The target is methylated-DNA--protein-cysteine methyltransferase from an unclassified Bacteriovorax.

Target sequence: MQLTFKSEFGMIKISGCERYIRSVEIVKEDNNIDEKNLPEHFFKAQTQLREFFSGARKEFDLPLKPEGTEFQLAVWNEMLKIPYGETVSYGEIGQRIQRPKAYQAIGSACGKNPIPFIIPCHRVVAANGIGGFSLGLQSKKNLLNLESCSN

Starting nanobody, numbered sequentially along the chain: QVQLAESGGGLVQAGGSLRLSCAASGRTSSLLSVGWFRQAPGKERDFVAGIRIGFGKTYYADSVKGRFTITRDNYKNTLYLQMDSLKPEDTAVYYCKGFRYNPRLKVYENVWGQGTLVTVSS

In silico complex, binder last:
């Protein structure tokens, strides 16, 4: 099941199952749009993402099922705890999951986040700068600026 | 599972104060954040205030900033909403919400209370 919509970050594709959102992706174009009979949480996700991009929403109210390894799930769980308008370092994530020197593995897990925006990988930064972001550094800067101005 | 129970709603005159409580029970260590939402008659459920557990950072909707204060008693697992300088537009059913990780199903989900009515008369 999937739902697509246009945003300032590009064409957003929301994917999931009957009960959960599983992924959010940026796609170039998607002409396989089948919007009929989707579960309500797809339309809620679209609405909440639009509100988040506008700065009106600080928390998401969506059922999520991100799939990954136990290590990836541990990293994504700590990312979900990072408040709107705040950041943590890769090293701090490492401390919280009891893997204090796993910087590269944590960075890889952040980059494999299946539900960007909602699982806030943009809030994880390097000790000496902004760090990486799977949607590009300008998008990360835009998101961080949005959150600091709205907070 | 986590269960949420609100209390403290009622009728109050404009300019008055009211304190809502939300008792959390069950696997409360699975909560990532807790907060308050409200639903006025004929409207969508709107965010009021929230707390990130662990970080302790509080958030408020612009419409209640400076009038409402959210706090949490970690020992009692109880969330409070102190509402001061109440206005007729604050009339709504107030819901307690938690966001949790369910490790058995490996999913993230919201948990809602049943709601408590606040009526502000002019």
């Amino acid at each position: 099941m999937q739902l697509t919509f246009k945003s300032e970050f590009g064409m957003i594709k929301i994917s999931g199952c009957e009960r959960y959102i599983r992924s959010v992706e940026i796609v170039k174009e998607d002409n396989n749009i089948d919007e009929k009979n989707l579960p309500e949480h797809f339309f809620k996700a679209q609405t909440q993402l639009r509100e988040f991009f506008s700065g009106a929403r600080k928390e998401f109210d969506l059922p999520l099922k991100p799939e990954g390894t136990e290590f990836q799930l541990a990293v994504w769980n700590e990312m979900l705890k990072i408040p709107y308008g705040e950041t943590v370092s890769y090293g701090e994530i490492g401390q919280r999951i009891q893997r204090p020197k796993a910087y590269q593995a944590i960075g890889s897990a952040c980059g494999k986040n299946p539900i960007p925006f909602i699982i806030p990988c943009h809030r994880v930064v390097a000790a000496n700068g902004i760090g990486g972001f799977s949607l590009g550094l300008q998008s990360k800067k835009n998101l961080l600026n949005l959150e600091s101005c709205s907070n | 599972q986590v269960q949420l129970a609100e209390s403290g709603g009622g009728l109050v005159q404009a300019g008055g104060s009211l304190r809502l409580s939300c008792a959390a029970s069950g696997r409360t260590s699975s909560l990532l954040s807790v907060g308050w939402f409200r639903q006025a008659p004929g409207k969508e459920r709107d965010f009021v205030a929230g707390i990130r557990i662990g970080f302790g950072k509080t958030y408020y909707a612009d419409s209640v900033k400076g009038r409402f204060t959210i706090t949490r008693d970690n020992y009692k697992n109880t969330l409070y909403l102190q509402m001061d300088s109440l206005k007729p537009e604050d009339t709504a059913v107030y819901y307690c919400k938690g966001f949790r990780y369910n490790p058995r199903l490996k999913v993230y989900e919201n948990v809602w209370g049943q709601g408590t009515l606040v009526t502000v008369s002019s």

All structures and outcomes here come from computation, and none from an experiment.

## Trial 1: Arg52 and Asn110

What do p.Arg52Leu and p.Asn110His do to predicted binding? In the starting design, our first reference, CDR2 residue Arg52 forms a salt bridge with target Glu59 and hydrogen-bonds to the Leu80 backbone. In CDR3, Asn110 hydrogen-bonds to target Asp61.

Predicted binding becomes much weaker. The variant cannot be placed reliably, so its contacts are unknown. Leucine cannot supply arginine's polar interactions, a plausible cost, but either substitution could be responsible.

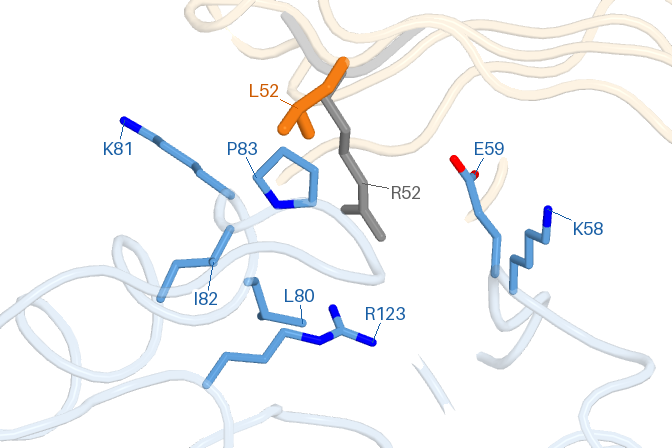
The p.Arg52Leu substitution, overlaid on the reference pose near target Glu59, Leu80 and Pro83, with the old side chain gray, the new one orange and target residues blue. Each close-up shows one of several predicted models, with close polar atoms joined by dashes; the text goes by what most predictions agree on, which may be fewer bonds.

## Trial 2: Phe55

Does p.Phe55Tyr leave the target more firmly bound than the reference does? Phe55, in CDR2, rests against target Lys81, Ile82, Pro83, Val88 and Arg96.

Yes, much more firmly in the prediction, and this variant becomes the reference. Tyr55 keeps these contacts except Val88 and adds a hydrogen bond to Arg96, while binder Lys57 gains one to target Asn151. The hydroxyl probably adds a polar anchor while the ring preserves the packing.

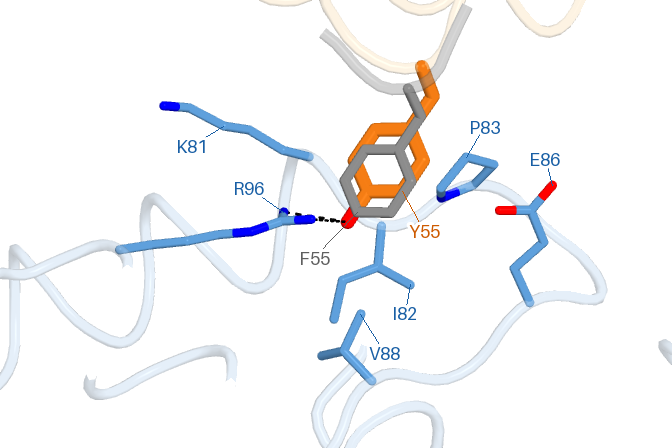
The p.Phe55Tyr substitution beside target Lys81, Ile82, Pro83 and Arg96.

## Trial 3: Tyr59 and Tyr108

Do p.Tyr59Leu and p.Tyr108Gly reduce binding? Tyr59, in CDR2, hydrogen-bonds to target Glu59 and the Tyr84 backbone. Tyr108, in CDR3, lies against target Leu64, Pro66 and Leu80, and hydrogen-bonds to Asn77 and the Leu64 backbone.

Yes, predicted binding falls sharply, and no dependable pose emerges. Glycine would leave a hydrophobic patch uncovered and loosen the loop, although the two substitutions' effects cannot be separated.

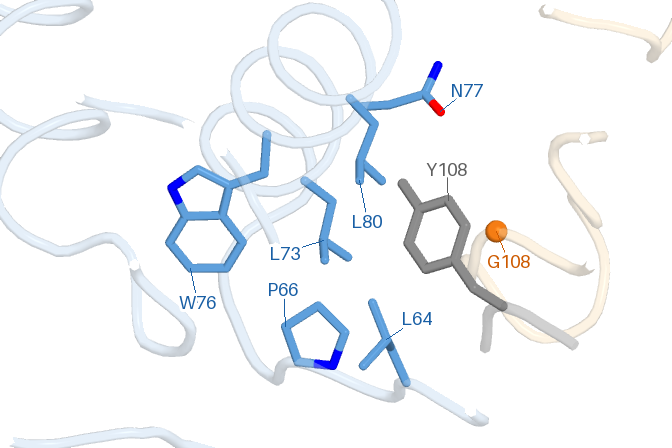
The p.Tyr108Gly substitution near target Leu64, Pro66, Asn77 and Leu80.

## Trial 4: Arg52 and Glu109

Is p.Arg52Lys with p.Glu109Phe an upgrade over the reference? Binder Arg52 engages target Glu59, Lys81 and the Leu80 backbone, while Glu109, in CDR3, only grazes target Tyr20.

No, it is predicted to be a sideways move, and the reference stays. Lys52 retains the salt bridge and backbone hydrogen bond, suggesting that either positive side chain can serve. Phe109 meets target Pro63, but binder Lys57 and Tyr59 lose hydrogen bonds, so gains and losses may cancel.

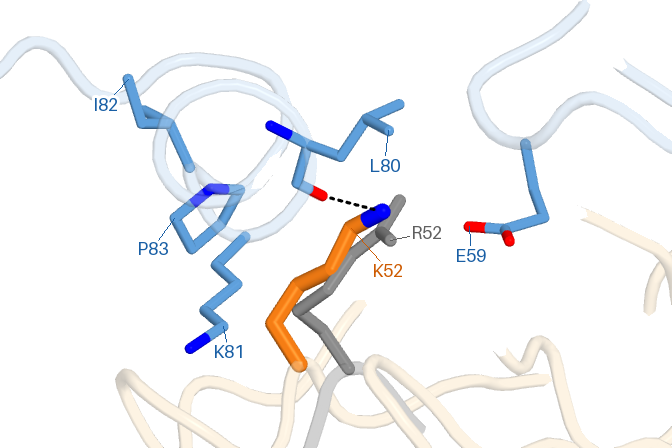
The p.Arg52Lys substitution beside target Glu59, Leu80, Lys81 and Pro83.

## Trial 5: Leu105

Would p.Leu105Glu be expected to raise or lower binding relative to the reference? Leu105, in CDR3, just brushes target Lys65.

Neither; predicted binding is about the same, and the substitution is not kept. Glu105 also hardly meets Lys65. An opposite charge probably offers little when the side chains engage so loosely.

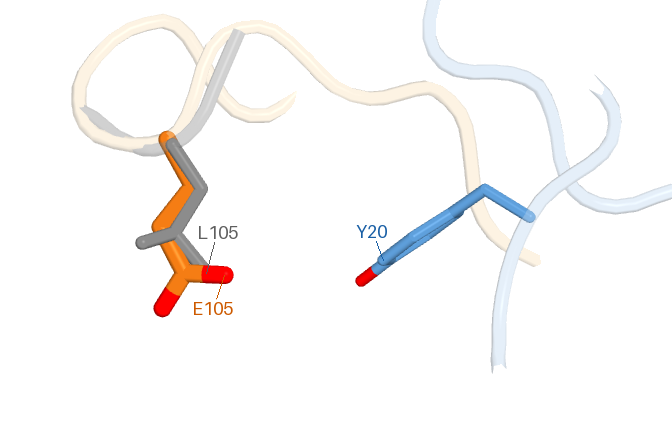
The p.Leu105Glu substitution, shown with target Tyr20.

## Trial 6: Tyr108 and Glu109

What consequence do p.Tyr108Trp and p.Glu109Asp have for binding? Binder Tyr108 covers target Leu64, Pro66 and Leu80 and hydrogen-bonds to Asn77, whereas binder Glu109 scarcely reaches target Tyr20.

Predicted binding becomes stronger, and both substitutions enter the reference. Trp108 keeps the hydrogen bonds to Asn77 and the Leu64 backbone, and packs against target Pro66, Leu73, Asn77 and Leu80. Asp109 stays peripheral, while binder Lys97 gains a salt bridge and Asn110 a hydrogen bond to target Asp61. The larger ring may cover the target helix better, though either substitution could contribute.

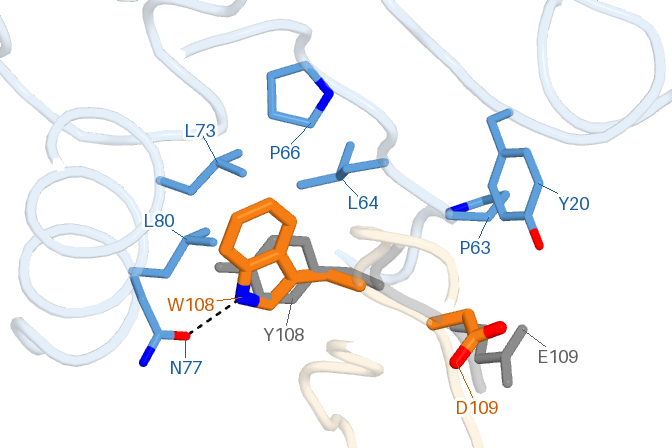
The p.Tyr108Trp and p.Glu109Asp substitutions among target Tyr20, Leu64, Leu73, Asn77 and Leu80.

## Trial 7: Tyr55 and Lys106

Is the target held more firmly with p.Tyr55Glu and p.Lys106Val? Binder Tyr55 lies across target Lys81, Ile82 and Pro83 and hydrogen-bonds to Arg96. Lys106, in CDR3, touches target Leu73.

No, the modelled hold is less firm. Val106 still touches Leu73, but Glu55 loses the ring's contacts and sits near target Glu86. Lost packing and repulsion between negative charges are plausible causes, although a cost from Val106 cannot be excluded.

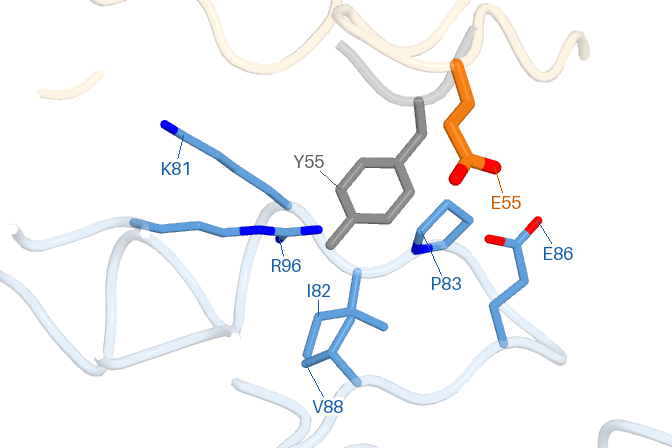
The p.Tyr55Glu substitution near target Pro83, Glu86 and Arg96.

## Trial 8: Leu32 and Phe99

Does combining p.Leu32Val and p.Phe99Arg reduce binding? Leu32, in CDR1, sits against target Leu80 and Lys81. Phe99, in CDR3, lightly contacts target Leu62, Leu64 and Leu80.

Yes, computed binding drops greatly. Val32 keeps the same neighbors and Arg99 hydrogen-bonds to the Leu62 backbone, but binder Tyr55 loses its bond to target Arg96. Placing a charge among leucines may cost more than the new bond returns, and the shorter valine may also contribute.

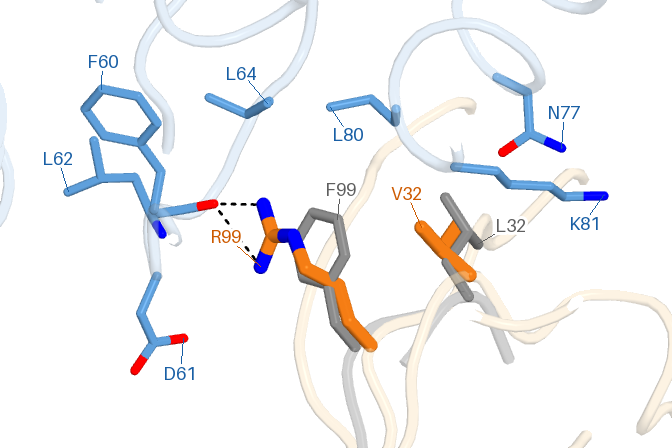
The p.Leu32Val and p.Phe99Arg substitutions beside target Leu62, Leu64, Leu80 and Lys81.

## Trial 9: Tyr55 and Val107

Are p.Tyr55Leu and p.Val107His an upgrade for binding? Binder Tyr55 spans target Lys81, Ile82, Pro83 and Arg96, while Val107, in CDR3, contacts target Tyr20 and Lys65.

No, they are a large predicted downgrade. His107 keeps those neighbors and adds a hydrogen bond to Tyr20, but Leu55 retains only Pro83 and the binder shifts position. Losing the ring or accommodating histidine could each disturb the fit.

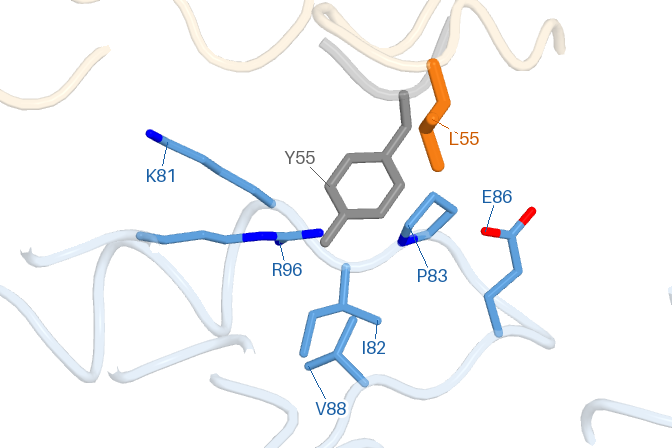
The p.Tyr55Leu substitution near target Lys81, Pro83 and Arg96.

## Trial 10: Tyr55

Should p.Tyr55Val alone raise or lower binding? In the reference, binder Tyr55 covers target Lys81 through Pro83 and hydrogen-bonds to Arg96.

The prediction is that it lowers binding. Val55 merely skims Pro83, binder Lys57 loses its packing there, and binder Tyr59 loses its bond to the target Tyr84 backbone. Hydrophobic character alone seems insufficient, probably because valine lacks the ring's reach and flat face.

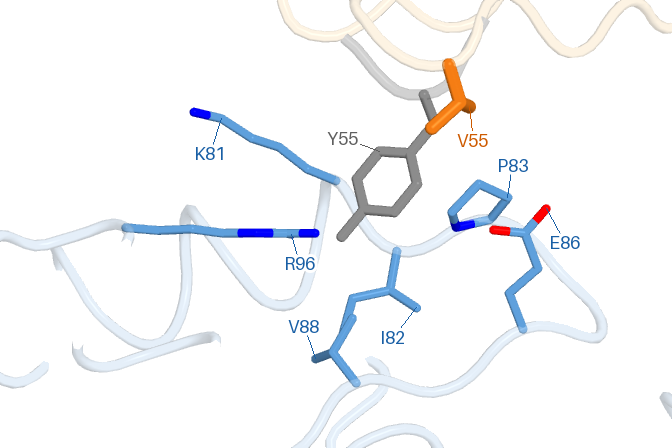
The p.Tyr55Val substitution beside target Ile82, Pro83 and Arg96.

## Trial 11: Tyr55 and Phe99

How do p.Tyr55Leu and p.Phe99Asn affect binding? Binder Tyr55 occupies the target patch around Pro83 and Arg96, while binder Phe99 grazes target Leu62, Leu64 and Leu80.

Modelled binding becomes far weaker. Leu55 hardly reaches Arg96, and Asn99 makes no consistent contact. Binder Arg52 also loses its bonds to target Glu59 and Leu80. Removing both rings may unsettle neighboring interactions, though the share of each is unknown.

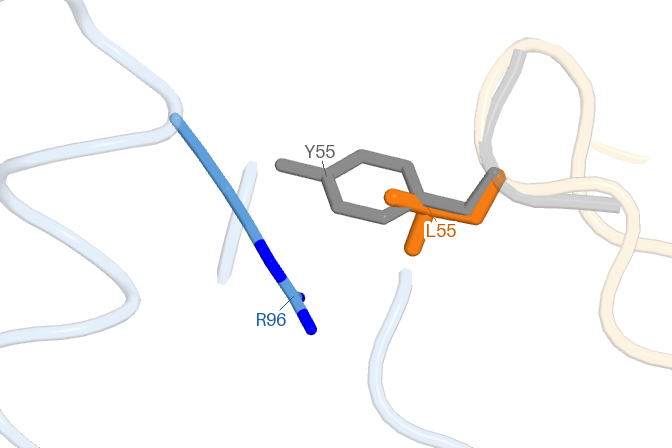
The p.Tyr55Leu substitution near target Arg96, with the reference binder overlaid on the variant's pose.

## Trial 12: Tyr59

Does p.Tyr59Arg give a firmer hold than the reference? Binder Tyr59 lies against target Lys58 and Glu59, hydrogen-bonding to Glu59 and the Tyr84 backbone.

No, the predicted hold is about as firm, so Tyr59 stays. Arg59 keeps the packing but loses the hydrogen bonds and brings a positive charge near Lys58. These contacts do not explain why the change is tolerated.

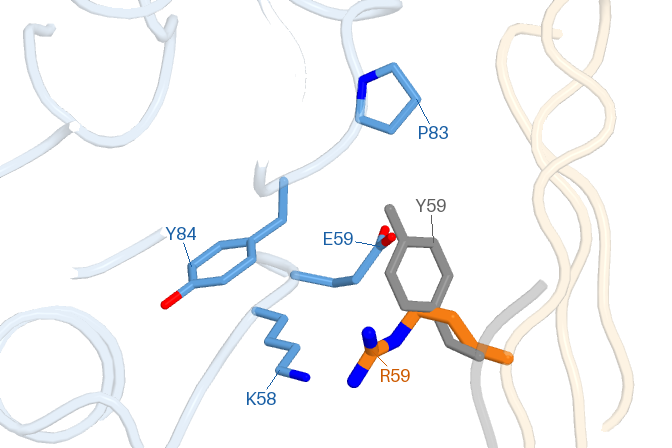
The p.Tyr59Arg substitution beside target Lys58, Glu59 and Tyr84.

## Trial 13: Threonine at 32

Does p.Leu32Thr reduce binding? Binder Leu32 nestles against Leu80 and Lys81 on the target helix.

Yes, it reduces predicted binding. Thr32 keeps Lys81 but loses Leu80, and binder Tyr55 no longer hydrogen-bonds to target Arg96. A shorter, more polar side chain probably covers Leu80 poorly, and new packing between binder Phe99 and target Leu64 apparently does not compensate.

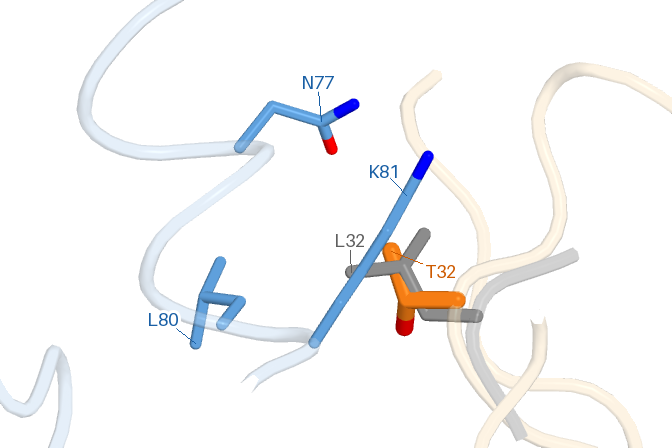
The p.Leu32Thr substitution near target Asn77, Leu80 and Lys81.

## Trial 14: Phenylalanine at 32

Is p.Leu32Phe an upgrade over the reference? It puts a ring where binder Leu32 meets target Leu80 and Lys81.

No, it is a predicted downgrade. Phe32 keeps both neighbors and also reaches target Asn77. However, binder Tyr55 loses its packing against target Lys81 and Ile82, as does binder Arg52 against target Pro83. The added bulk may push CDR2 out of its close fit.

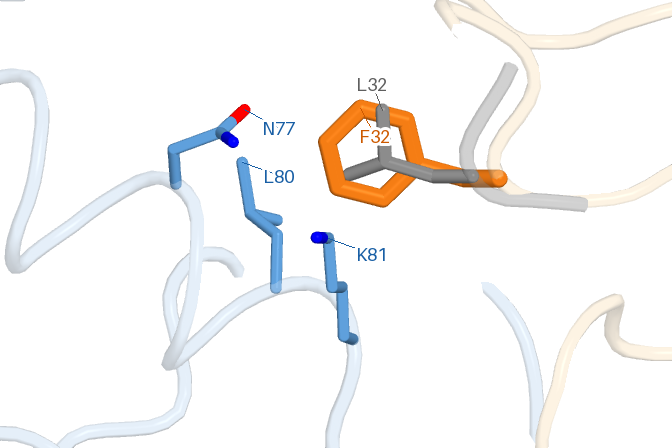
The p.Leu32Phe substitution near target Asn77, Leu80 and Lys81.

## Trial 15: Lys57

Would p.Lys57Arg be expected to raise or lower binding? Lys57, in CDR2, touches target Pro83 and hydrogen-bonds to Asn151 and the Tyr84 backbone.

Neither; computed binding is essentially level, and the reference stands. Arg57 exchanges the Asn151 bond for a salt bridge with target Glu86, while binder Tyr59 loses its bond to Tyr84. These changes may roughly balance.

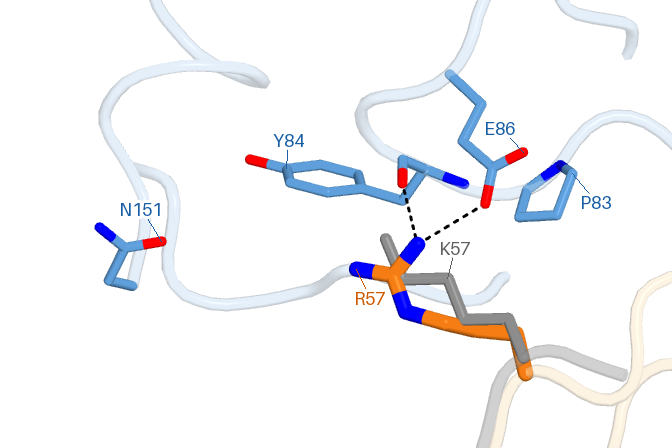
The p.Lys57Arg substitution among target Pro83, Tyr84, Glu86 and Asn151.

## Trial 16: Tyr55 and Trp108

What happens to binding with p.Tyr55Thr and p.Trp108Phe? Binder Tyr55 engages target Lys81 through Pro83 and Arg96. Binder Trp108 covers target Pro66, Leu73 and Leu80 and hydrogen-bonds to Asn77.

Predicted binding becomes weaker. Thr55 touches only Pro83. Phe108 preserves the backbone hydrogen bond with target Leu64 and much of the packing, but loses Leu73 and the Asn77 bond. Both sites give up size and a hydrogen bond, so both may contribute.

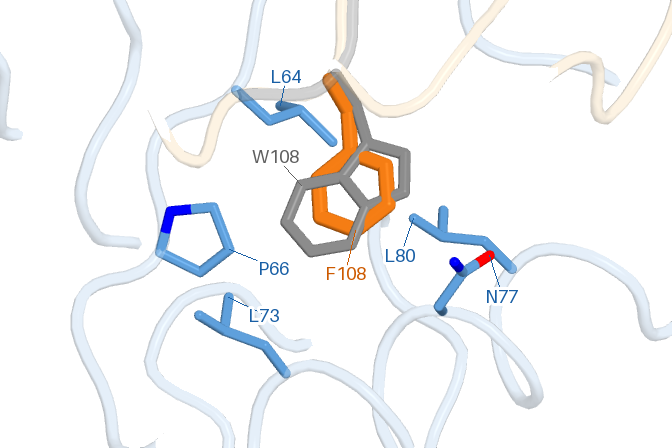
The p.Trp108Phe substitution beside target Leu64, Pro66, Leu73, Asn77 and Leu80.

## What the predictions favor

The best design overall comes from trial 6. It carries p.Phe55Tyr, p.Tyr108Trp and p.Glu109Asp, has a confidently modelled interface, and is predicted to bind much better than the starting nanobody.

Its sequence: QVQLAESGGGLVQAGGSLRLSCAASGRTSSLLSVGWFRQAPGKERDFVAGIRIGYGKTYYADSVKGRFTITRDNYKNTLYLQMDSLKPEDTAVYYCKGFRYNPRLKVWDNVWGQGTLVTVSS

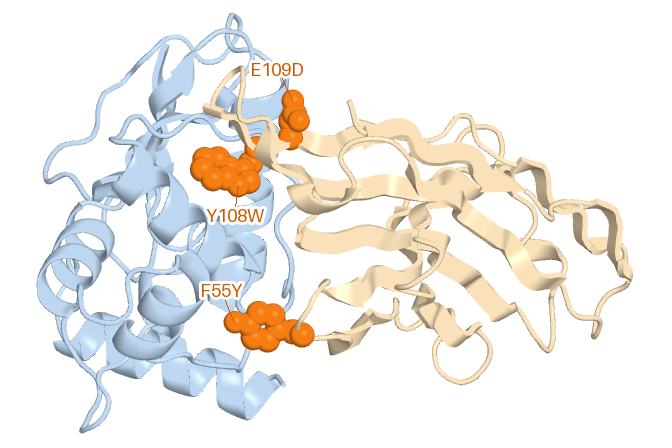
The whole final complex, with the target pale blue, the binder pale orange and side chains that differ from the start as orange spheres.

The predictions favor two aromatic anchors on the binder that also form hydrogen bonds. Tyrosine at 55 has the clearest support, covering target Lys81 through Pro83 and bonding to Arg96. Tryptophan at 108 covers the target surface around Leu73 and Leu80 and bonds to Asn77, though its gain is seen only together with Asp109.

Around these anchors, binder position 32 favors leucine over smaller, polar threonine or bulkier phenylalanine. Position 52 appears to suit a positive side chain facing target Glu59, and position 99 probably a nonpolar one, although both inferences rest on paired substitutions. Binder Lys97 and Asn110 supply polar contacts to target Asp61. Arginine at binder position 57 or 59, or glutamate at 105, makes little predicted difference.

The predictions argue against removing either anchor's ring and, more tentatively, against placing a negative charge beside target Glu86 or a charge among the target's leucines. They also caution against judging a substitution by its own new contacts, since it can cost others across the interface.